The target was a DUF192 domain-containing protein from Shewanella: MQLKSLYLGERALLNRVFLPRSFWQRARGLLGKPPLLEDEGFLFNDCRAIHMFGMRYALDIVFVDGELKICKLVPDLAPWQMAYCADAEHTLELASGSVGRLELALGQQLELR

The starting design was a 63-residue minibinder: GAVPPTKEQAKKDLEKLEKFIEAKAKGEAEIEDDDDLSEDELLVAAKQNVAFLKMMLEAMDNQ

Predicted starting complex, target first:
Amino acid sequence: MQLKSLYLGERALLNRVFLPRSFWQRARGLLGKPPLLEDEGFLFNDCRAIHMFGMRYALDIVFVDGELKICKLVPDLAPWQMAYCADAEHTLELASGSVGRLELALGQQLELR
Amino acid sequence: GAVPPTKEQAKKDLEKLEKFIEAKAKGEAEIEDDDDLSEDELLVAAKQNVAFLKMMLEAMDNQ
């Protein structure tokens, strides 16, 4: 997997955002892995819908458009739930509680470095 | 699991996942193991992604 850092302007939000590099890494996602740490994230490019089937912990979900602007927030998406955002181009999964901790809000412009 | 942005890509992903599941059931599947990919965990993920993709494709057809 590829690693990148997530920024809001000059503010570093997360230093370890994982990007799947293969079809099979994308298919697995976080299934069977331990919960994300507070400095970690998982980004699905080209993704506007996700599921939590088989997960054993909740995640904070951040939908972003093609320019990485936040268009929907779904904090504490529980195991076996699903989420969707028609305006999304990508989906970012964060440790539960990260939306509040990082003070994420609709319209914020994110950047991956 | 993630859903690709188009119905056409969703169908291609579904086909690839279903072929893997079928081959695994016959004892014929091989995915070159890299880093963190267990075939048993991947089979579980594939079945869940198939279920999700079928639900999403069905929802698209009912619009």

The site comprised a target helix bearing F23, W24 and R28, a strand running from A49 to H51, and their surroundings. The binder laid its N-terminal loop along that strand and met the rest with two helices and their connecting loop. All structures and changes in binding were computed, and none was confirmed by measurement. Each step edited the reference, the best binder so far.

## Step 1: Positions 17 and 48

L17->K with Q48->R was a predicted loss for binding. Lysine reached beyond target F23 to W24 and A27, and arginine beyond target F53 to G54. Placing charges against largely nonpolar surface may have cost more than these contacts returned.

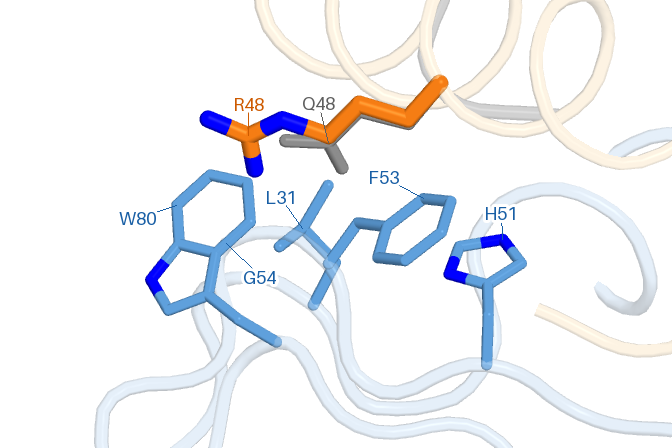
Q48->R near target L31, H51, F53 and G54, with the old side chain gray, the new one orange and target residues blue. These views use one predicted model apiece and draw its polar contacts as dashes; the text counts only contacts that most of the models share.

## Step 2: Positions 2 and 10

A2->P with A10->K was a winner for predicted binding, and both were carried forward. Proline kept target F44 and exchanged C47 for R26, perhaps also stiffening the binder's N-terminal loop. Position 10, in the first helix, made no steady contact either way, though its contribution was not separated.

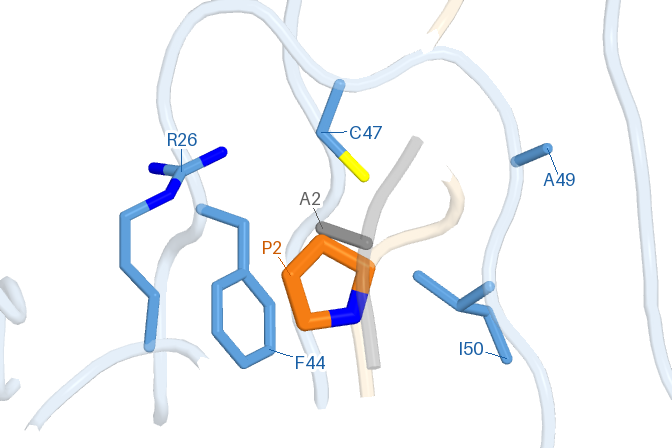
A2->P beside target R26, F44 and C47.

## Step 3: Positions 16 and 34

The bottom line on K16->A with D34->L was poorer predicted binding. Alanine still met target F23 but fell short of W24. In the connecting loop, leucine lost aspartate's faint touch on target Q25, probably leaving a hydrophobic group exposed.

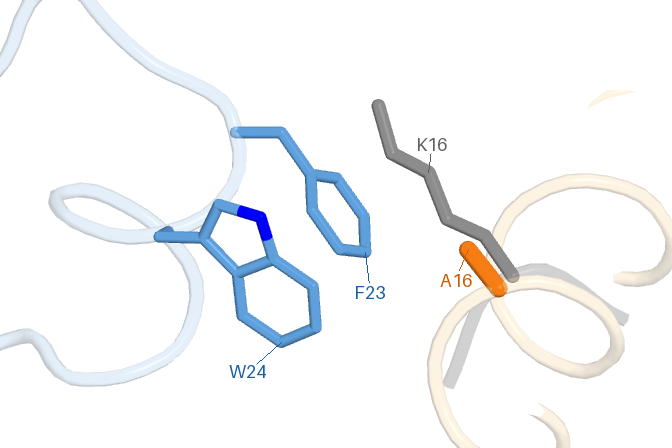
K16->A beside target F23 and W24.

## Step 4: Positions 3 and 17

With V3->A and L17->Y, the modelled interface was far better than the reference's, and both edits were kept. Alanine shed valine's packing on target A49, I50 and H51 but preserved the backbone hydrogen bond to A49. Tyrosine spread from target F23 onto W24 and A27. Easier backbone pairing, broader aromatic packing or both could explain the gain.

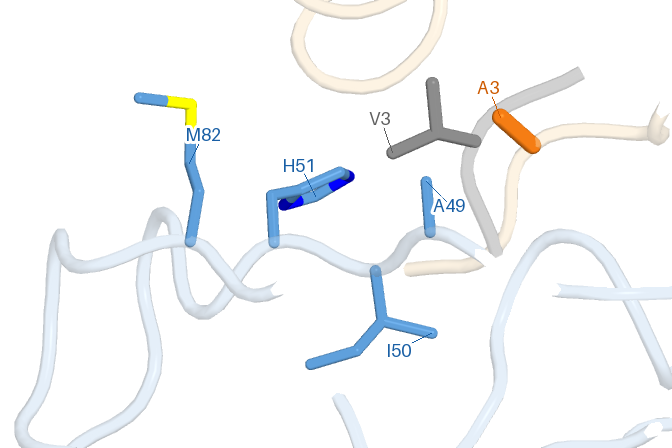
V3->A beside target A49, I50 and H51.

## Step 5: Positions 11 and 48

K11->E with Q48->N was expected to leave binding about the same, and the reference stood. Position 11 remained off the interface. Asparagine, in the second helix, kept the packing on target F53 and added a hydrogen bond to its backbone, without evident benefit.

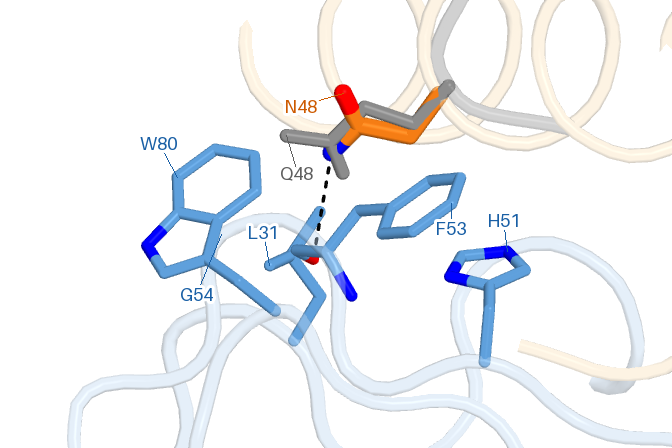
Q48->N beside target F53 and G54.

## Step 6: Positions 2, 16, 37 and 41

P2->I, K16->R, L37->V and E41->N together were a computed loss for binding. Isoleucine added target C47, but positions 16 and 37 both let go of target W24. Neutral asparagine still touched target R28 but could not replace glutamate's salt bridge, another plausible cost.

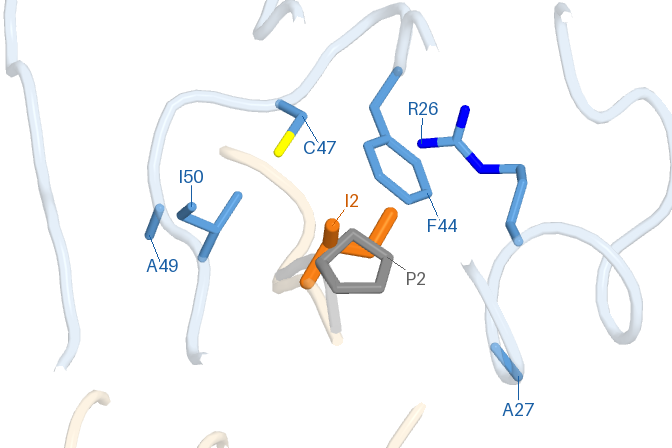
P2->I beside target R26, F44 and C47.

## Step 7: Positions 1, 2, 16 and 31

G1->A, P2->M, K16->W and I31->W lost heavily in predicted binding. The first two added target A27 and C47, and W16 retained lysine's partners. However, binder W31 lost isoleucine's hold on target W24, and binder D13 left target F23, suggesting that the added bulk fitted poorly.

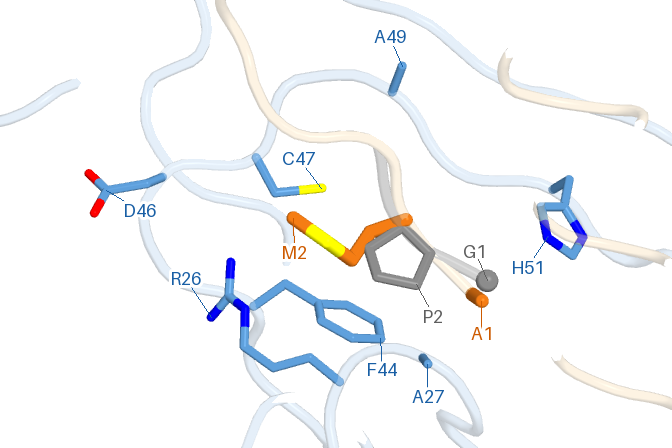
P2->M and G1->A beside target R26, A27, F44, C47 and H51.

## Step 8: Positions 16 and 52

The verdict on K16->M with F52->W was poorer modelled binding. Methionine kept target F23 but lost W24. Tryptophan met the same target residues as phenylalanine, A49, I50, H51, F53 and M82, so the larger ring found no new partner.

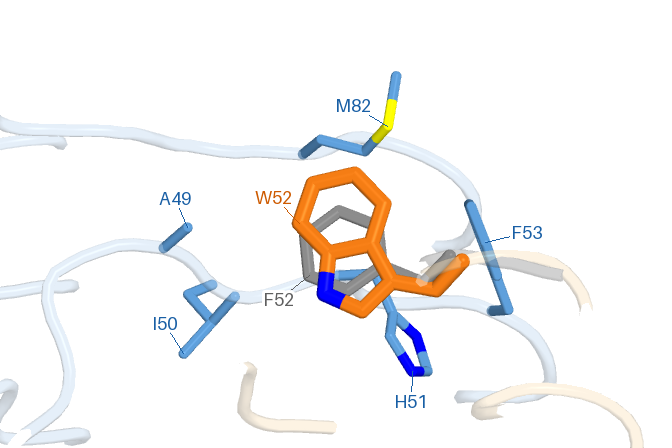
F52->W against target A49, I50, H51, F53 and M82.

## Step 9: Positions 5 and 20

With P5->N and F20->A, the predicted interface roughly equalled the reference's, and neither edit was kept. Where proline had simply rested on target D46, asparagine hydrogen-bonded to D46, C47, R48 and E89. Alanine still reached target W24. The new bonds may merely have offset lost hydration or the missing ring.

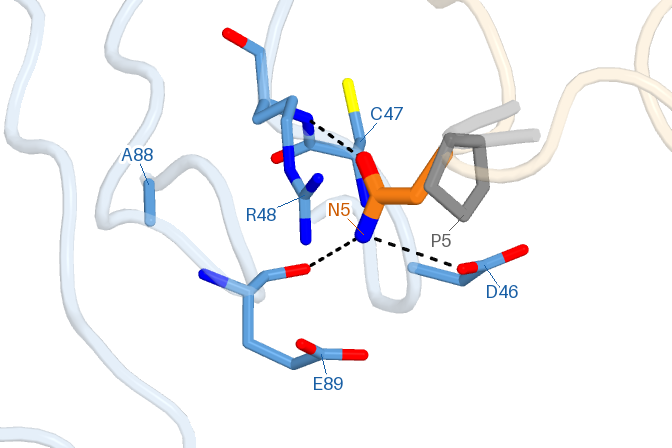
P5->N among target D46, C47, R48 and E89.

## Step 10: Positions 17 and 37

Y17->W with L37->T was expected to compromise binding severely. Tryptophan retained target F23 and A27, while threonine traded target W24 and Q25 for a hydrogen bond to R28. Both positions thus abandoned target W24, whose broad ring probably needed nonpolar cover.

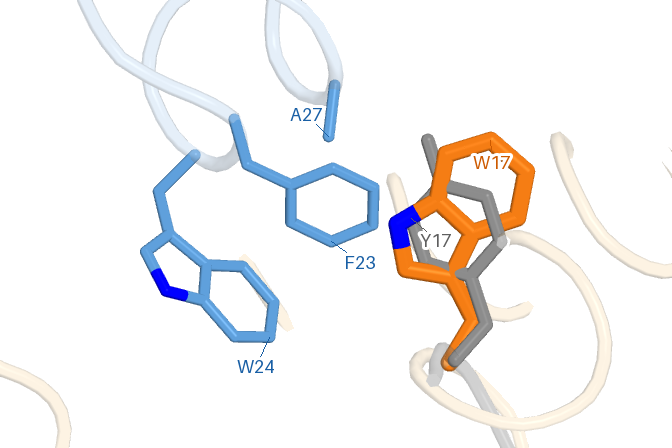
Y17->W beside target F23, W24 and A27.

## Step 11: Positions 3 and 13

A3->L with D13->M was a large predicted loss for binding. Methionine kept aspartate's contact with target F23, but the N-terminal loop lost its backbone bonds to target A49 and H51 and its packing on R26 and F44. Leucine, left grazing target D46, was probably too bulky to lie along the strand.

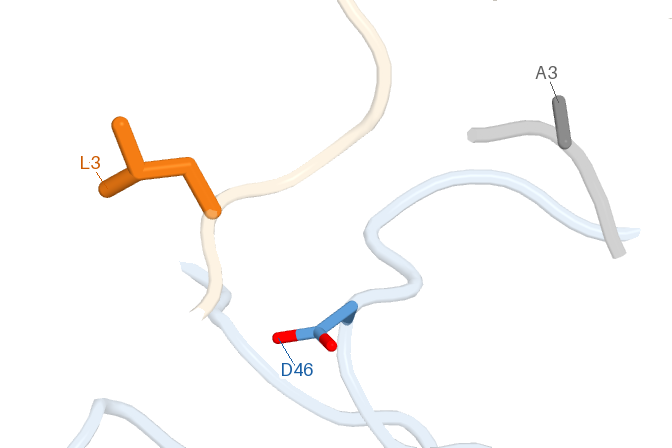
A3->L near target D46, with the old binder laid onto the new pose.

## Step 12: Positions 2, 4, 48 and 49

P2->I, P4->K, Q48->Y and N49->S made a losing combination for computed binding. Isoleucine and tyrosine widened their contacts, but lysine brought a positive charge near target R26. Serine, apparently too short, lost asparagine's hydrogen bonds to target H51 and the A27 backbone.

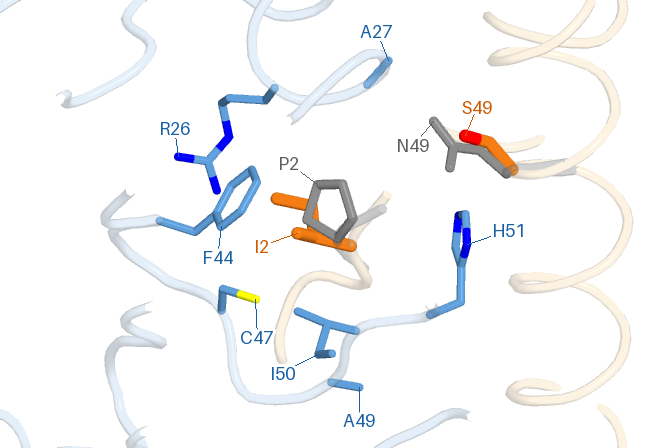
P2->I and N49->S beside target R26, A27, F44 and H51.

## Step 13: Positions 1 and 5

The upshot of G1->Q with P5->F was far poorer predicted binding. Glutamine kept the backbone bond to target H51 and added a side-chain bond, while phenylalanine extended from target D46 to C47, R48 and E89. Binder K16 left target W24, but the contacts did not explain so large a decline.

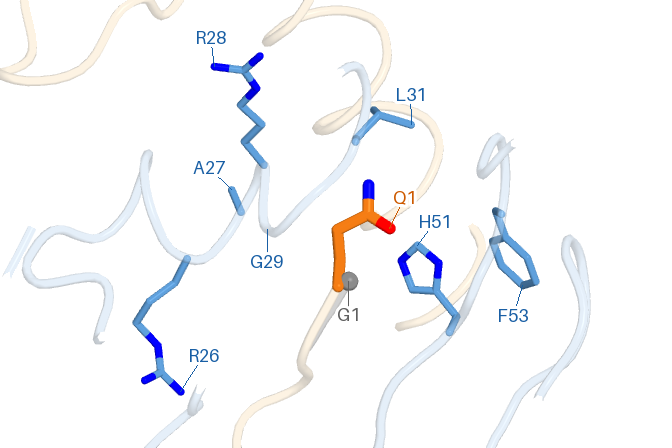
G1->Q near target R26, A27 and H51.

## Step 14: Positions 20 and 52

With F20->G and F52->M, the modelled interface was far worse than the reference's. Glycine scarcely reached target W24 and may have loosened the first helix. Methionine lost target A49 and F53, covering less of the site than the flat ring had.

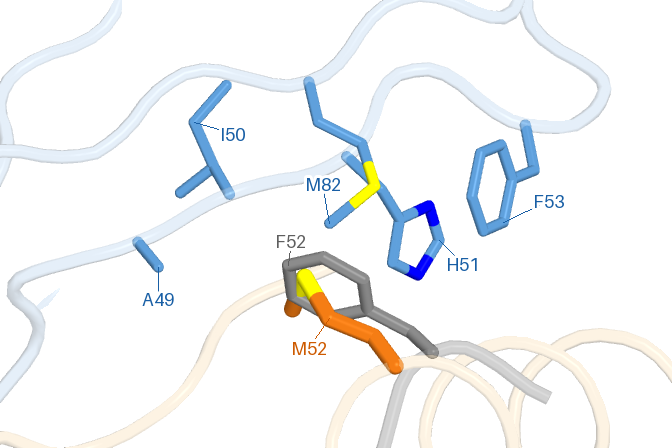
F52->M beside target A49, I50, H51, F53 and M82.

## Step 15: Positions 3, 13, 17 and 36

A3->S, D13->P, Y17->F and D36->E were expected to weaken binding greatly. The first three kept their partners, and position 36 only moved a glancing contact from target R28 to Q25, so contacts explained little. Proline may have disturbed the first helix, or tyrosine's hydroxyl may have mattered.

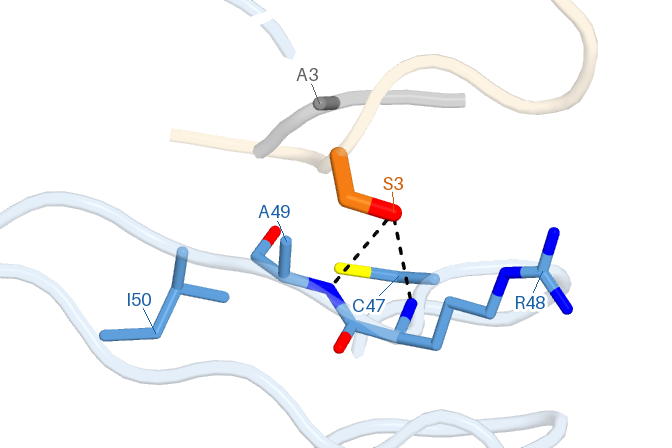
A3->S beside target C47, R48, A49 and I50.

## Step 16: Positions 42 and 49

L42->V with N49->Y was a large computed loss for binding. Leucine had lain against target W24 and R28, and asparagine had bridged target A27 and H51. The edited binder could not be placed reliably, so crowding by tyrosine remained a conjecture.

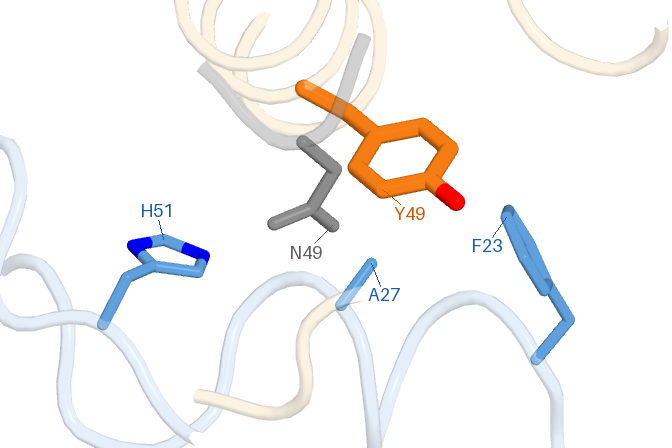
N49->Y with target F23, A27 and H51.

## Step 17: Positions 36 and 44

D36->N with V44->L counted as roughly neutral for predicted binding, and the reference stayed. Asparagine gave up only a marginal contact with target R28. Leucine met target L31 as valine had, suggesting room for either aliphatic side chain.

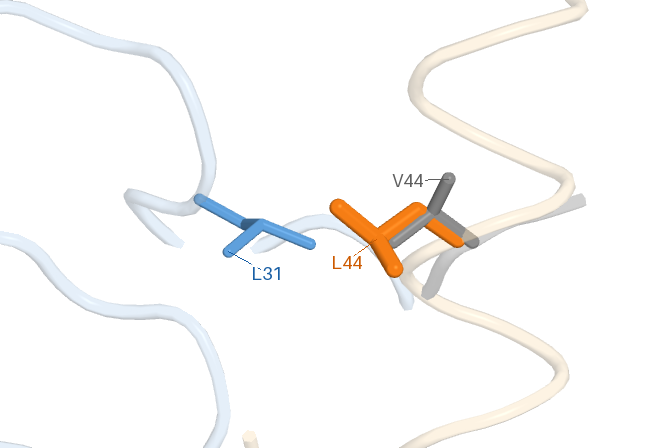
V44->L against target L31.

## Step 18: Positions 1 and 31

The result of G1->P with I31->P was poorer modelled binding. Binder P1 kept the backbone bond to target H51 and added packing there and on A27. Binder P31 still met target W24, although binder K16 no longer did. The contacts offered no clear cause, but proline may have constrained either loop unfavorably.

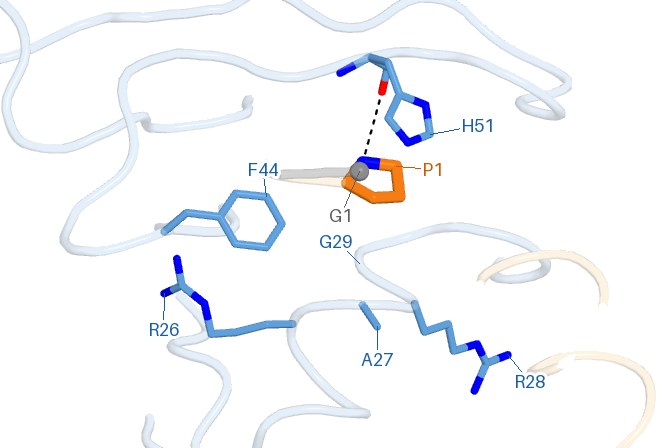
G1->P near target R26, A27 and H51.

## Step 19: Positions 5, 11, 39 and 46

With P5->L, K11->E, E39->L and A46->S, the predicted interface was better than the reference's, and all four were kept. Leucine at position 5 extended from target D46 to C47, R48 and E89, plausibly against their nonpolar portions. Serine newly brushed target W24, while positions 11 and 39 stayed out of contact. No edit could be credited alone.

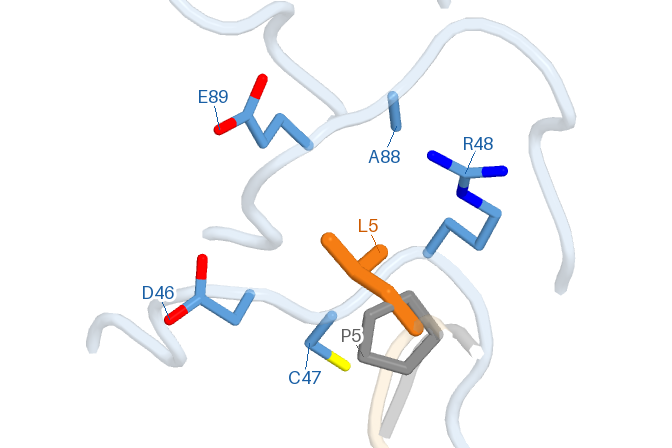
P5->L among target D46, C47, R48 and E89.

## What the target wanted

The best design combined steps 2, 4 and 19 and was predicted to bind far better than the start: GPAPLTKEQKEKDLEKYEKFIEAKAKGEAEIEDDDDLSLDELLVASKQNVAFLKMMLEAMDNQ

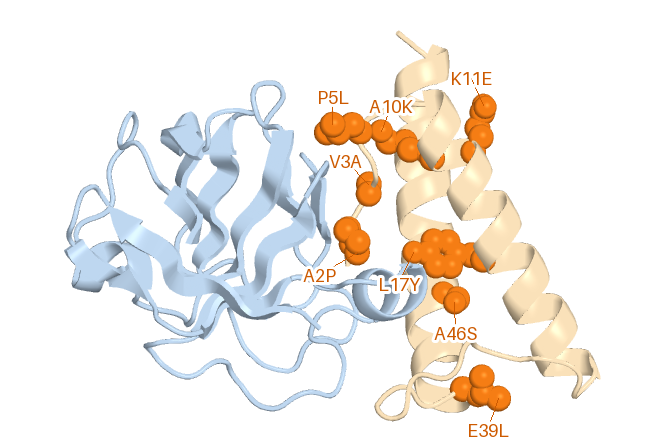
The final complex, with the target pale blue, the binder pale orange and side chains that differ from the start as orange spheres.

Along the target strand, the predictions favored a compact N-terminal loop: G1 and A3 pairing through their backbones with target H51 and A49, P2 against target R26 and F44, and L5 over the target loop around C47. From the second helix, they favored asparagine at 49 to bridge target A27 and H51, and phenylalanine at 52 to cover the strand.

Around target F23 and W24, they favored aromatic and aliphatic cover from binder Y17, I31, L37, L42 and the stem of K16, with acidic E41 opposite target R28. Binder positions 20, 44 and 48 appeared to tolerate alanine, leucine and asparagine, respectively.

The predictions disfavored designs that replaced G1, put leucine at 3, placed proline or glycine in the first helix, stripped packing from target W24 at several positions, or set a positive charge beside target R26. Because edits always came in groups, these preferences remained inferences, and extra contacts alone were a poor guide to predicted binding.